# Side-chain replacements in a nanobody against a Seleniivibrio nucleotidyltransferase

The target was a nucleotidyltransferase family protein from Seleniivibrio, possibly a single domain of it. The binding site ran along a helix bearing both hydrophobic and acidic side chains and extended onto neighbouring strands and loops.

Target sequence: MRFGLKEETIKAINSVFASYPQIEKAVIFGSRAKGNYREGSDIDICLFGNIDFVLLQNIEISLDALNLPYTIDLVVYDNIQNDELKEHVERVGVSFNITY

Starting nanobody (VHH): QVQLQESGGGLVQAGGSLRLSCAASGSGVTFSNMGWYRQAPGKEREFVAGIGRNGVPDYADSVKGRFTISRDNDTVYLQMNSLKPEDTAVYYCAALVRFRGRSPVAEIYWGQGTQVTVSS

All structures and effects described here came from computation and, however plausible, were not verified by measurement. Residues are numbered sequentially along each chain, not by an antibody scheme.

In the starting model, the nanobody's CDR1 and framework met the target helix at Phe53, Gln57 and Glu60, while CDR3 covered the stretch from Glu60 to Asp64. CDR2 reached from target Phe53 to Val75, Asn79 and Gln81. Each mutant carried one replacement in the nanobody and was compared with the current lead, the best design up to that point.

## Ala106Asn

Ala106Asn, in CDR3, was predicted to impair binding severely. The alanine had rested against target Asp64 and hydrogen-bonded to it through the backbone. The mutant could not be placed reliably on the target, so its contacts were unknown. A larger side chain may have left too little room for that close backbone approach.

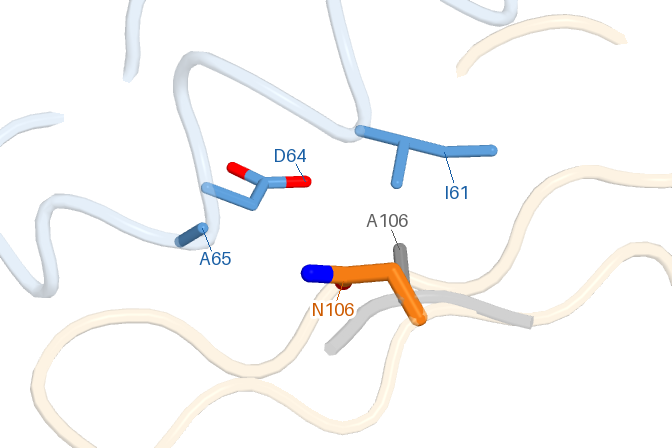
Ala106Asn beside target Ile61, Asp64 and Ala65, with the old side chain in gray, the new one in orange and target residues in blue. Dashes in these pictures mark polar contacts in a single prediction; some don't hold up in repeat predictions, and the text doesn't count them.

## Asn33Lys

Predicted binding was much weaker with Asn33Lys in CDR1. The asparagine had lain against target Phe53, whereas the lysine mutant had no dependable binding position. A charged amine is costly to strip of water, and it was probably ill suited to this aromatic surface despite the acidic target Glu60 nearby.

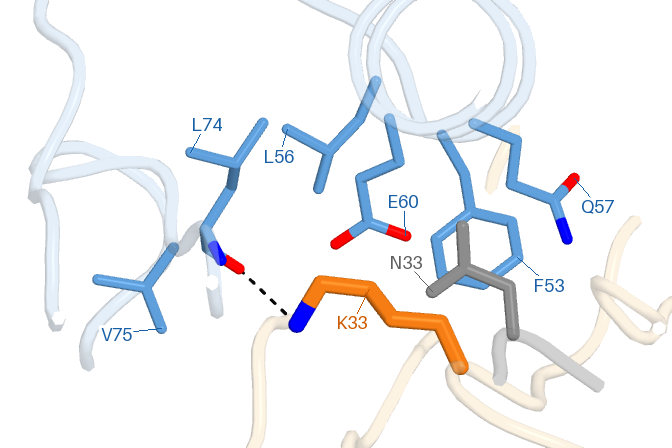
Asn33Lys with target Phe53, Leu56, Gln57, Glu60, Leu74 and Val75.

## Ser32Ile

Ser32Ile, also in CDR1, was predicted to be neutral. The serine's hydrogen bond to target Glu60 gave way to a glancing contact, while nanobody Arg53 gained a salt bridge to target Asp73. Loss and gain may have cancelled, and the starting design remained the current lead.

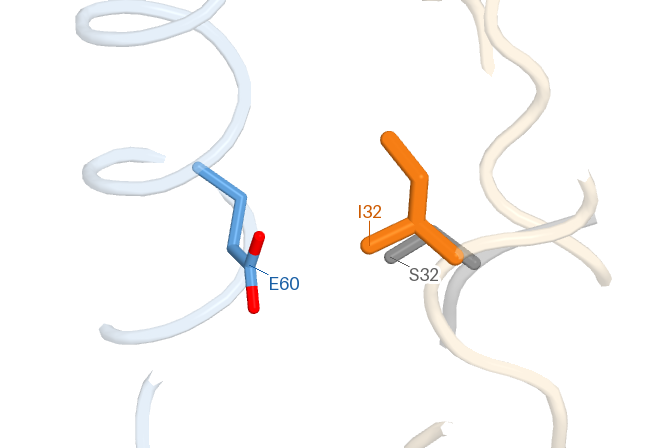
Ser32Ile next to target Glu60.

## Asp58Ser

The CDR2 mutant Asp58Ser came out behind in the prediction. The aspartate had leaned on target Phe53 and hydrogen-bonded to its backbone; the shorter serine bonded to target Asn79 instead. Nanobody Val56 gained contact with target Val75, but nanobody Asn54 and Pro57 lost their packing on target Val75 and Gln81, respectively. The aspartate therefore appeared to help position the whole loop.

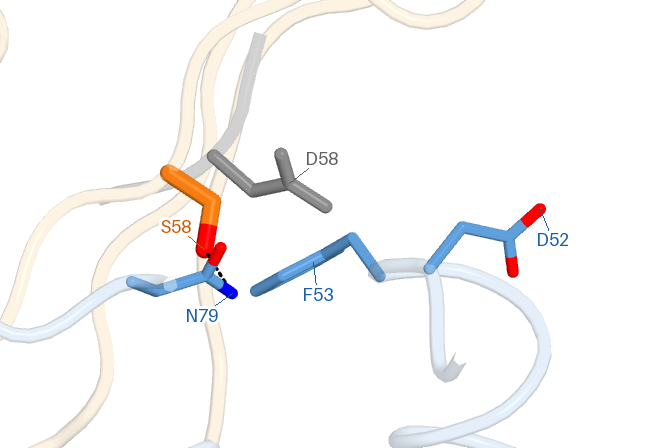
Asp58Ser with target Asp52, Phe53 and Asn79.

## Gly50Gln

Gly50Gln, in CDR2, was predicted to destabilize the complex greatly. The glycine had only grazed target Phe53, and with glutamine the model settled on no clear arrangement. A glycine with little contact can still matter because of the space it leaves, here possibly for the target's aromatic ring.

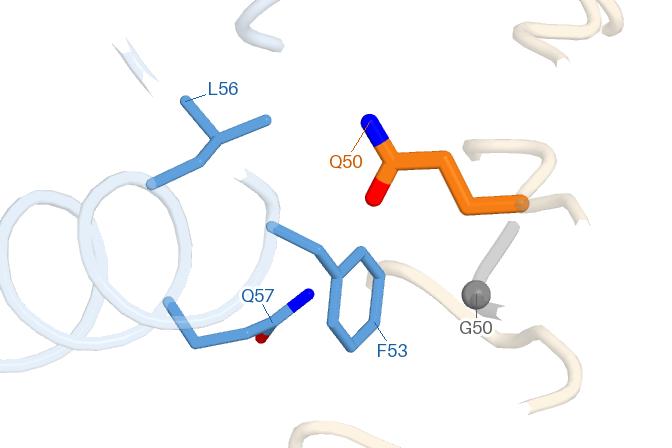
Gly50Gln with target Phe53, Leu56 and Gln57.

## Ser103Glu

Ser103Glu, in CDR3, left predicted binding essentially unchanged and was not kept. The serine had just brushed target Asn67, and the glutamate made no lasting contact with the target. In this conformation of the loop, the position probably faced mostly solvent, where a charge is easily tolerated.

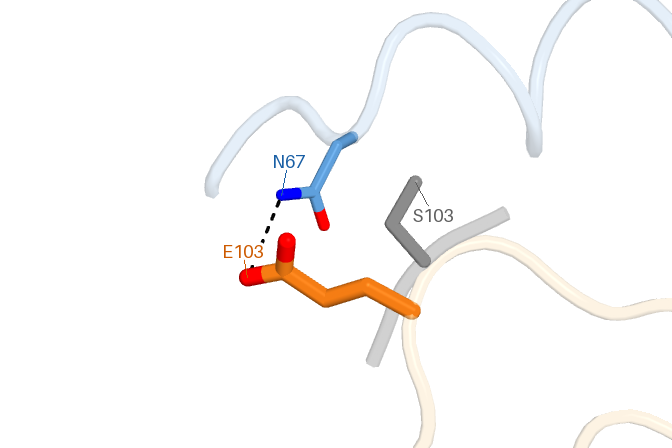
Ser103Glu near target Asn67.

## Pro57Glu

The CDR2 replacement Pro57Glu was predicted to be highly deleterious. The proline had packed against target Gln81, but the mutant's placement was too uncertain to interpret. Glutamate removed a ring that restrains the backbone and added negative charge near an acidic target, and either change could have been responsible.

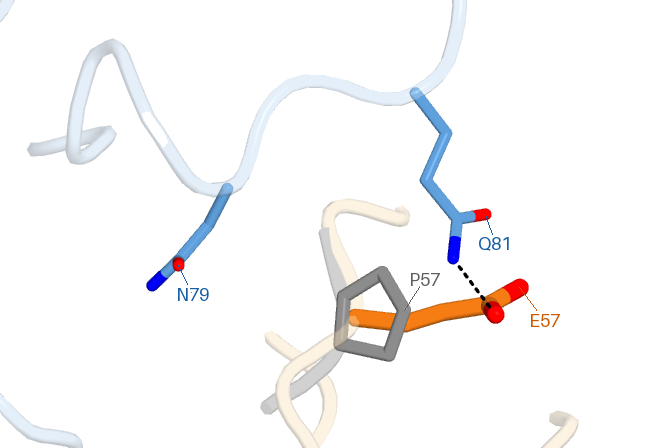
Pro57Glu with target Asn79 and Gln81.

## Val105Ala

Val105Ala, in CDR3, was predicted to improve binding, and the mutant became the current lead. Valine and alanine both made only marginal contact with target Asp64, so the contacts did not explain the gain. Removing a β-branched side chain may have let the loop settle more easily.

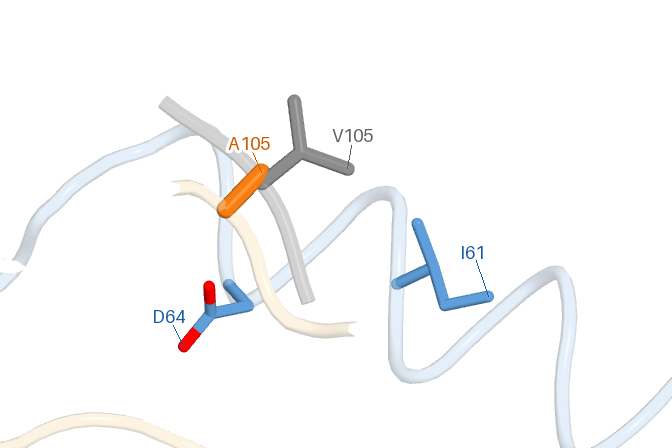
Val105Ala with target Ile61 and Asp64.

## Leu96Phe

Leu96Phe, in CDR3, came out far behind in the prediction. The leucine had fitted against Glu60 and Ile61 on the target helix, and no trustworthy complex emerged with phenylalanine. Both side chains are hydrophobic, which suggested a problem of shape: the broad, rigid ring may not have fitted the available space.

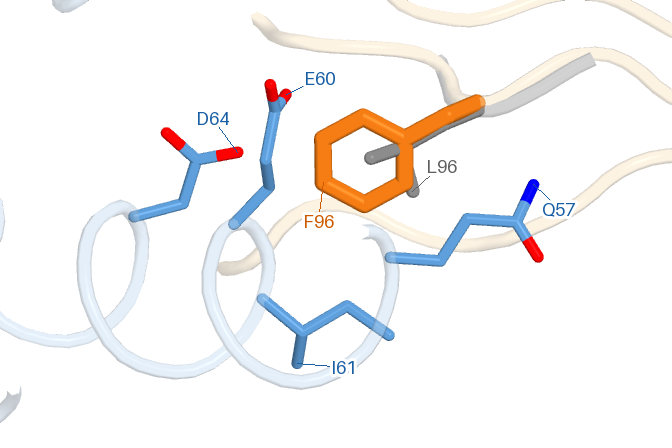
Leu96Phe with target Gln57, Glu60, Ile61 and Asp64.

## Pro104Gly

Pro104Gly, in CDR3, was predicted to stabilize the complex and was carried forward alongside Val105Ala. The proline had scarcely reached target Asp64, whereas the glycine backbone hydrogen-bonded to that residue, including to its main chain. Nanobody Ser103 also gained packing and a hydrogen bond with target Asn67. Glycine has the backbone NH that proline lacks and can adopt more conformations, which plausibly let the loop follow the end of the helix.

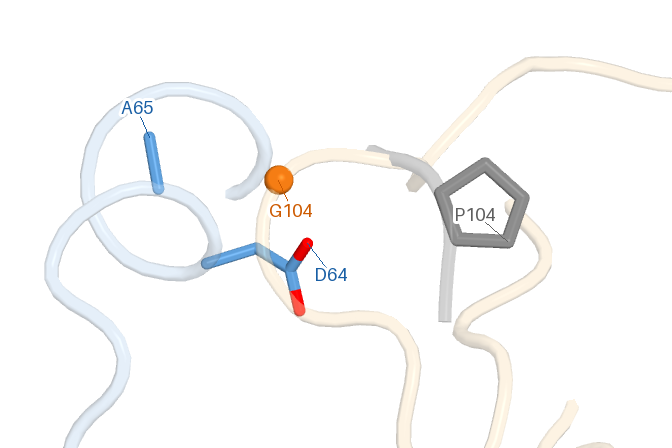
Pro104Gly with target Asp64 and Ala65, the earlier nanobody superimposed on the new pose.

## Ile51Tyr

Ile51Tyr, in CDR2, was predicted to impair binding greatly. Each residue made only faint contact with target Phe53, so the interface offered no explanation. This position usually points into a nanobody's core, where a tyrosine might have distorted the base of the loop.

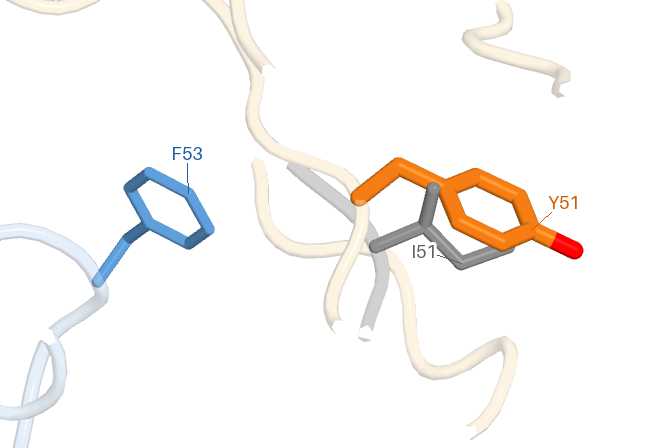
Ile51Tyr near target Phe53.

## Ser32Tyr

Predicted binding was weaker with Ser32Tyr in CDR1. The hydrogen bond to target Glu60 was lost, and the ring lay against target Thr71 instead. Nanobody Val56 gained packing on target Ile80, and nanobody Arg98 bonded to the backbone of target Leu68 and Tyr70. These additions evidently did not compensate, perhaps because tyrosine was too large to stay beside Glu60.

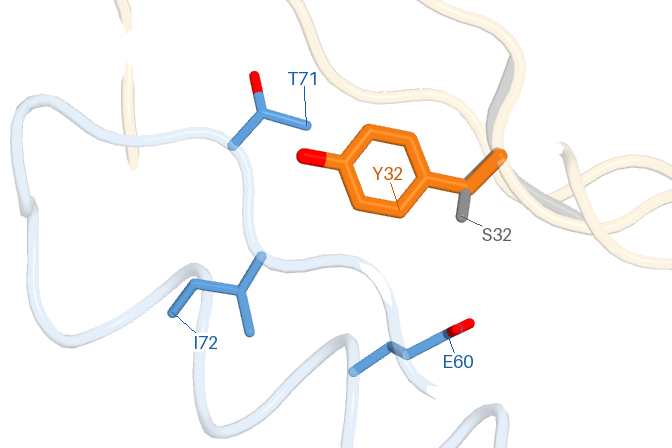
Ser32Tyr with target Glu60, Thr71 and Ile72.

## Gly50Met

Gly50Met, in CDR2, was predicted to be strongly deleterious. The glycine's light touch on target Phe53 was replaced by no interpretable contact, since the mutant's position was uncertain. Polar glutamine and nonpolar methionine had now fared alike, pointing to bulk as the likely difficulty.

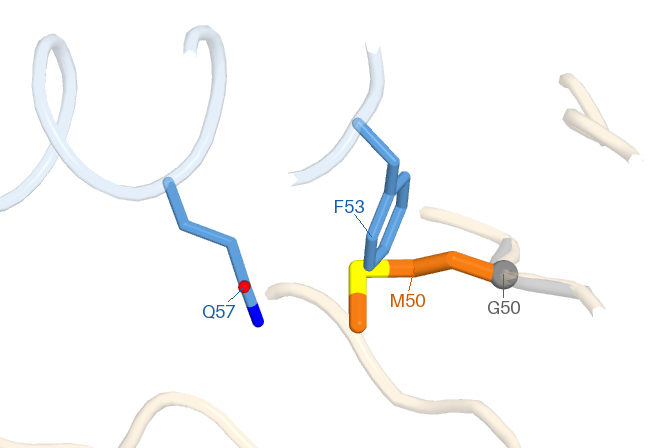
Gly50Met with target Phe53 and Gln57, the mutant superimposed on the earlier design's pose.

## Ser103Ile

Ser103Ile, in CDR3, came out behind in the prediction. Isoleucine kept the packing on target Asn67 but could not form the serine's hydrogen bond, and nanobody Gly104 lost a backbone hydrogen bond to target Asp64. Glutamate had been tolerated here before Pro104Gly brought the position into firmer contact. In the remodelled loop, a branched side chain probably disturbed the neighbouring backbone.

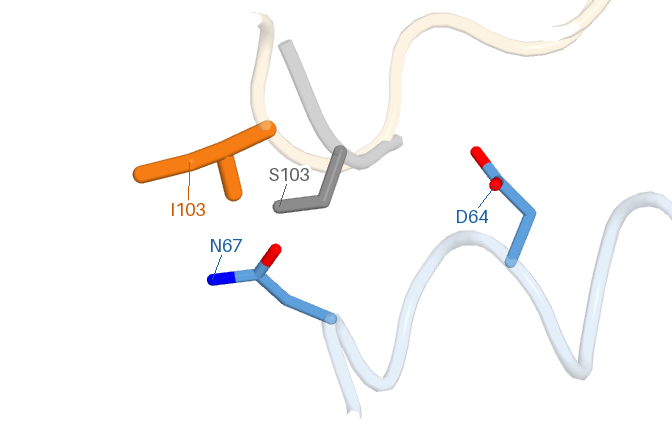
Ser103Ile with target Asp64 and Asn67.

## Val56Leu

Val56Leu, in CDR2, was predicted to destabilize the complex. Both side chains packed on target Val75, but leucine exchanged target Asn79 for Ile80. Nanobody Asp58 also lost contact with target Asn79, as did nanobody Ile108 with target Gln57. The longer side chain may have nudged the nanobody out of its best fit.

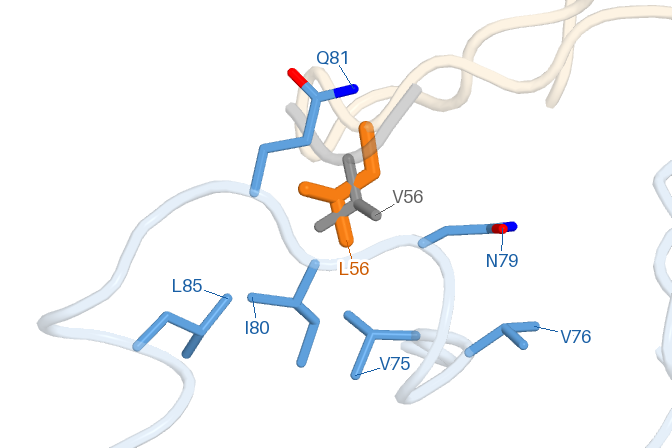
Val56Leu with target Val75, Val76, Asn79, Ile80, Gln81 and Leu85.

## Asn33Leu

Asn33Leu, in CDR1, was predicted to be beneficial and joined the current lead. The asparagine had by then been hydrogen-bonding to target Glu60 as well as resting on Phe53. Leucine gave up that bond but packed against target Phe53, Leu56, Gln57 and Glu60. The broader nonpolar contact apparently outweighed further losses: nanobody Asp58 no longer packed on target Phe53, and nanobody Ser103 lost its hydrogen bond to target Asn67. Together with the lysine result, this suggested that the patch favored an uncharged, hydrophobic partner.

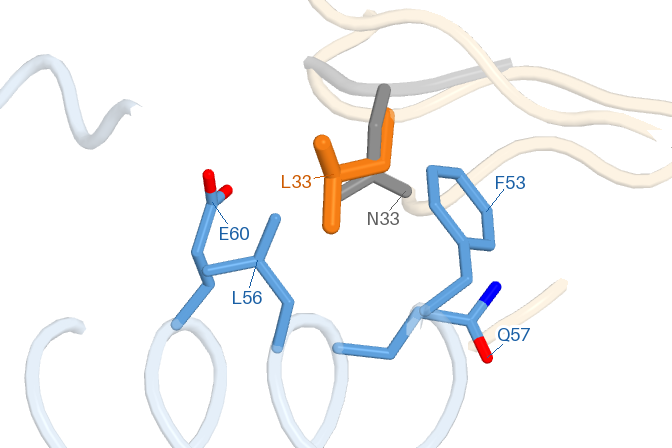
Asn33Leu with target Phe53, Leu56, Gln57 and Glu60.

## Asp58Pro

Asp58Pro, in CDR2, was predicted to impair binding. Proline packed on target Phe53, and nanobody Val56 gained contact with target Ile80, but the aspartate's contact with target Asn79 and its hydrogen bond to the Phe53 backbone disappeared. Serine had forfeited the same bond, making it the likeliest reason that aspartate was preferred.

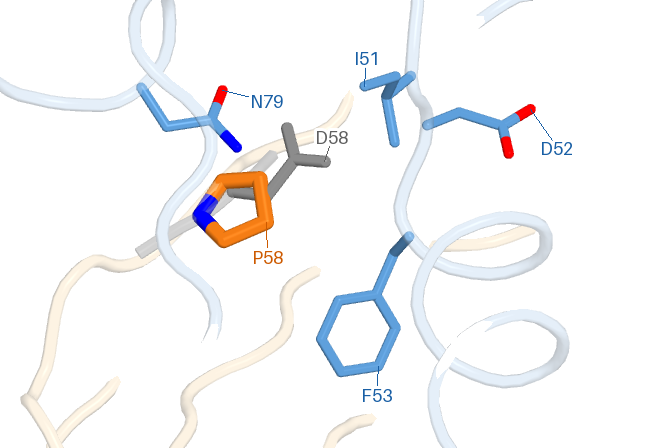
Asp58Pro with target Ile51, Asp52, Phe53 and Asn79.

## Ser32Ile in a different background

Introduced into a lead carrying Asn33Leu, Pro104Gly and Val105Ala, Ser32Ile came out ahead in the prediction and was kept. Isoleucine now packed on target Glu60 in place of the serine's hydrogen bond. Nanobody Arg53 gained salt bridges to target Asp42 and Asp73 and packed against the latter. Meanwhile, nanobody Leu33 lost contact with target Glu60, nanobody Tyr37 with target Val54, and nanobody Asn54 lost its hydrogen bond to the backbone of target Leu74.

The same replacement had earlier been neutral, so its value depended on context. The neighbouring Leu33 may have helped seat the isoleucine, but no mutant isolated that effect from the CDR3 changes.

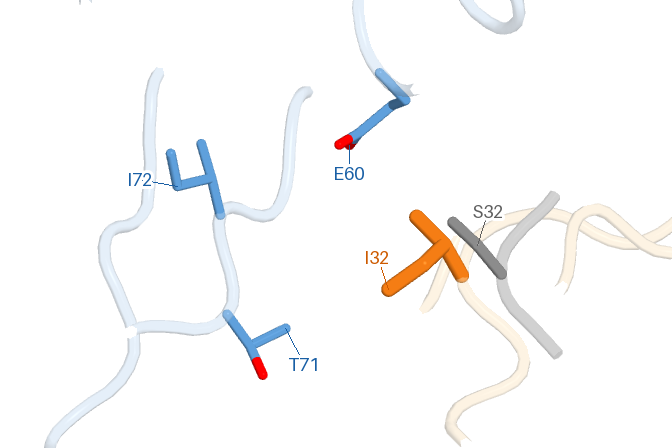
Ser32Ile with target Glu60, Thr71 and Ile72.

## The resulting design

The best design combined Ser32Ile, Asn33Leu, Pro104Gly and Val105Ala. Its predicted binding was much stronger than that of the starting nanobody, and its interface was modelled with confidence.

Final sequence: QVQLQESGGGLVQAGGSLRLSCAASGSGVTFILMGWYRQAPGKEREFVAGIGRNGVPDYADSVKGRFTISRDNDTVYLQMNSLKPEDTAVYYCAALVRFRGRSGAAEIYWGQGTQVTVSS

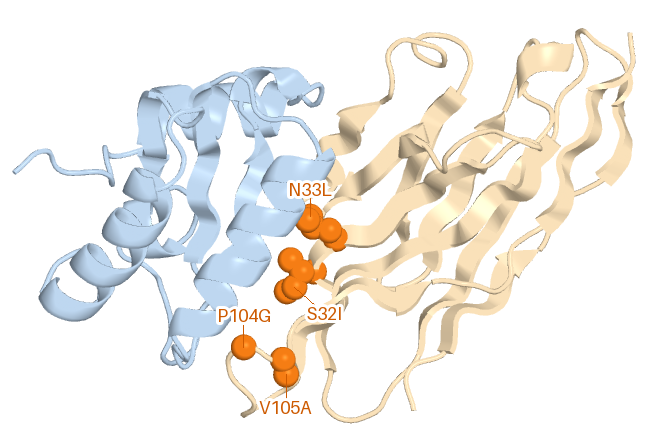
The whole final complex, with the target in pale blue, the nanobody in pale orange and side chains that differ from the start as orange spheres.

## What the target wants from a binder

Along the target helix, the predictions favored medium-sized aliphatic side chains: nanobody Leu33 against target Phe53, Leu56 and Gln57, Leu96 against Glu60 and Ile61, and, in the final background, Ile32 against Glu60. Framework Phe47 and Tyr37, which were never varied, added packing on target Phe53 and a hydrogen bond to target Gln57, respectively.

At target Asp64, the predictions favored small residues and an accessible backbone. Nanobody Gly104, Ala105 and Ala106 all hydrogen-bonded to it through their main chain, with Ser103 resting on target Asn67. Arginines, also untested by replacement, supplied complementary charge: nanobody Arg98 paired with target Asp64 and bonded to the backbone of Leu68 and Tyr70, while nanobody Arg53 paired with target Asp42 and Asp73.

In CDR2, the predictions favored keeping Gly50 and Ile51, the compact Val56 against target Val75, Asn79 and Ile80, Pro57 against target Gln81, and Asp58 bonded to the backbone of target Phe53. They disfavored added bulk at nanobody positions 50, 51, 56, 96 and 106, tyrosine at 32, isoleucine at 103, lysine at 33 and glutamate at 57. A close fit generally served predicted binding better than a larger side chain.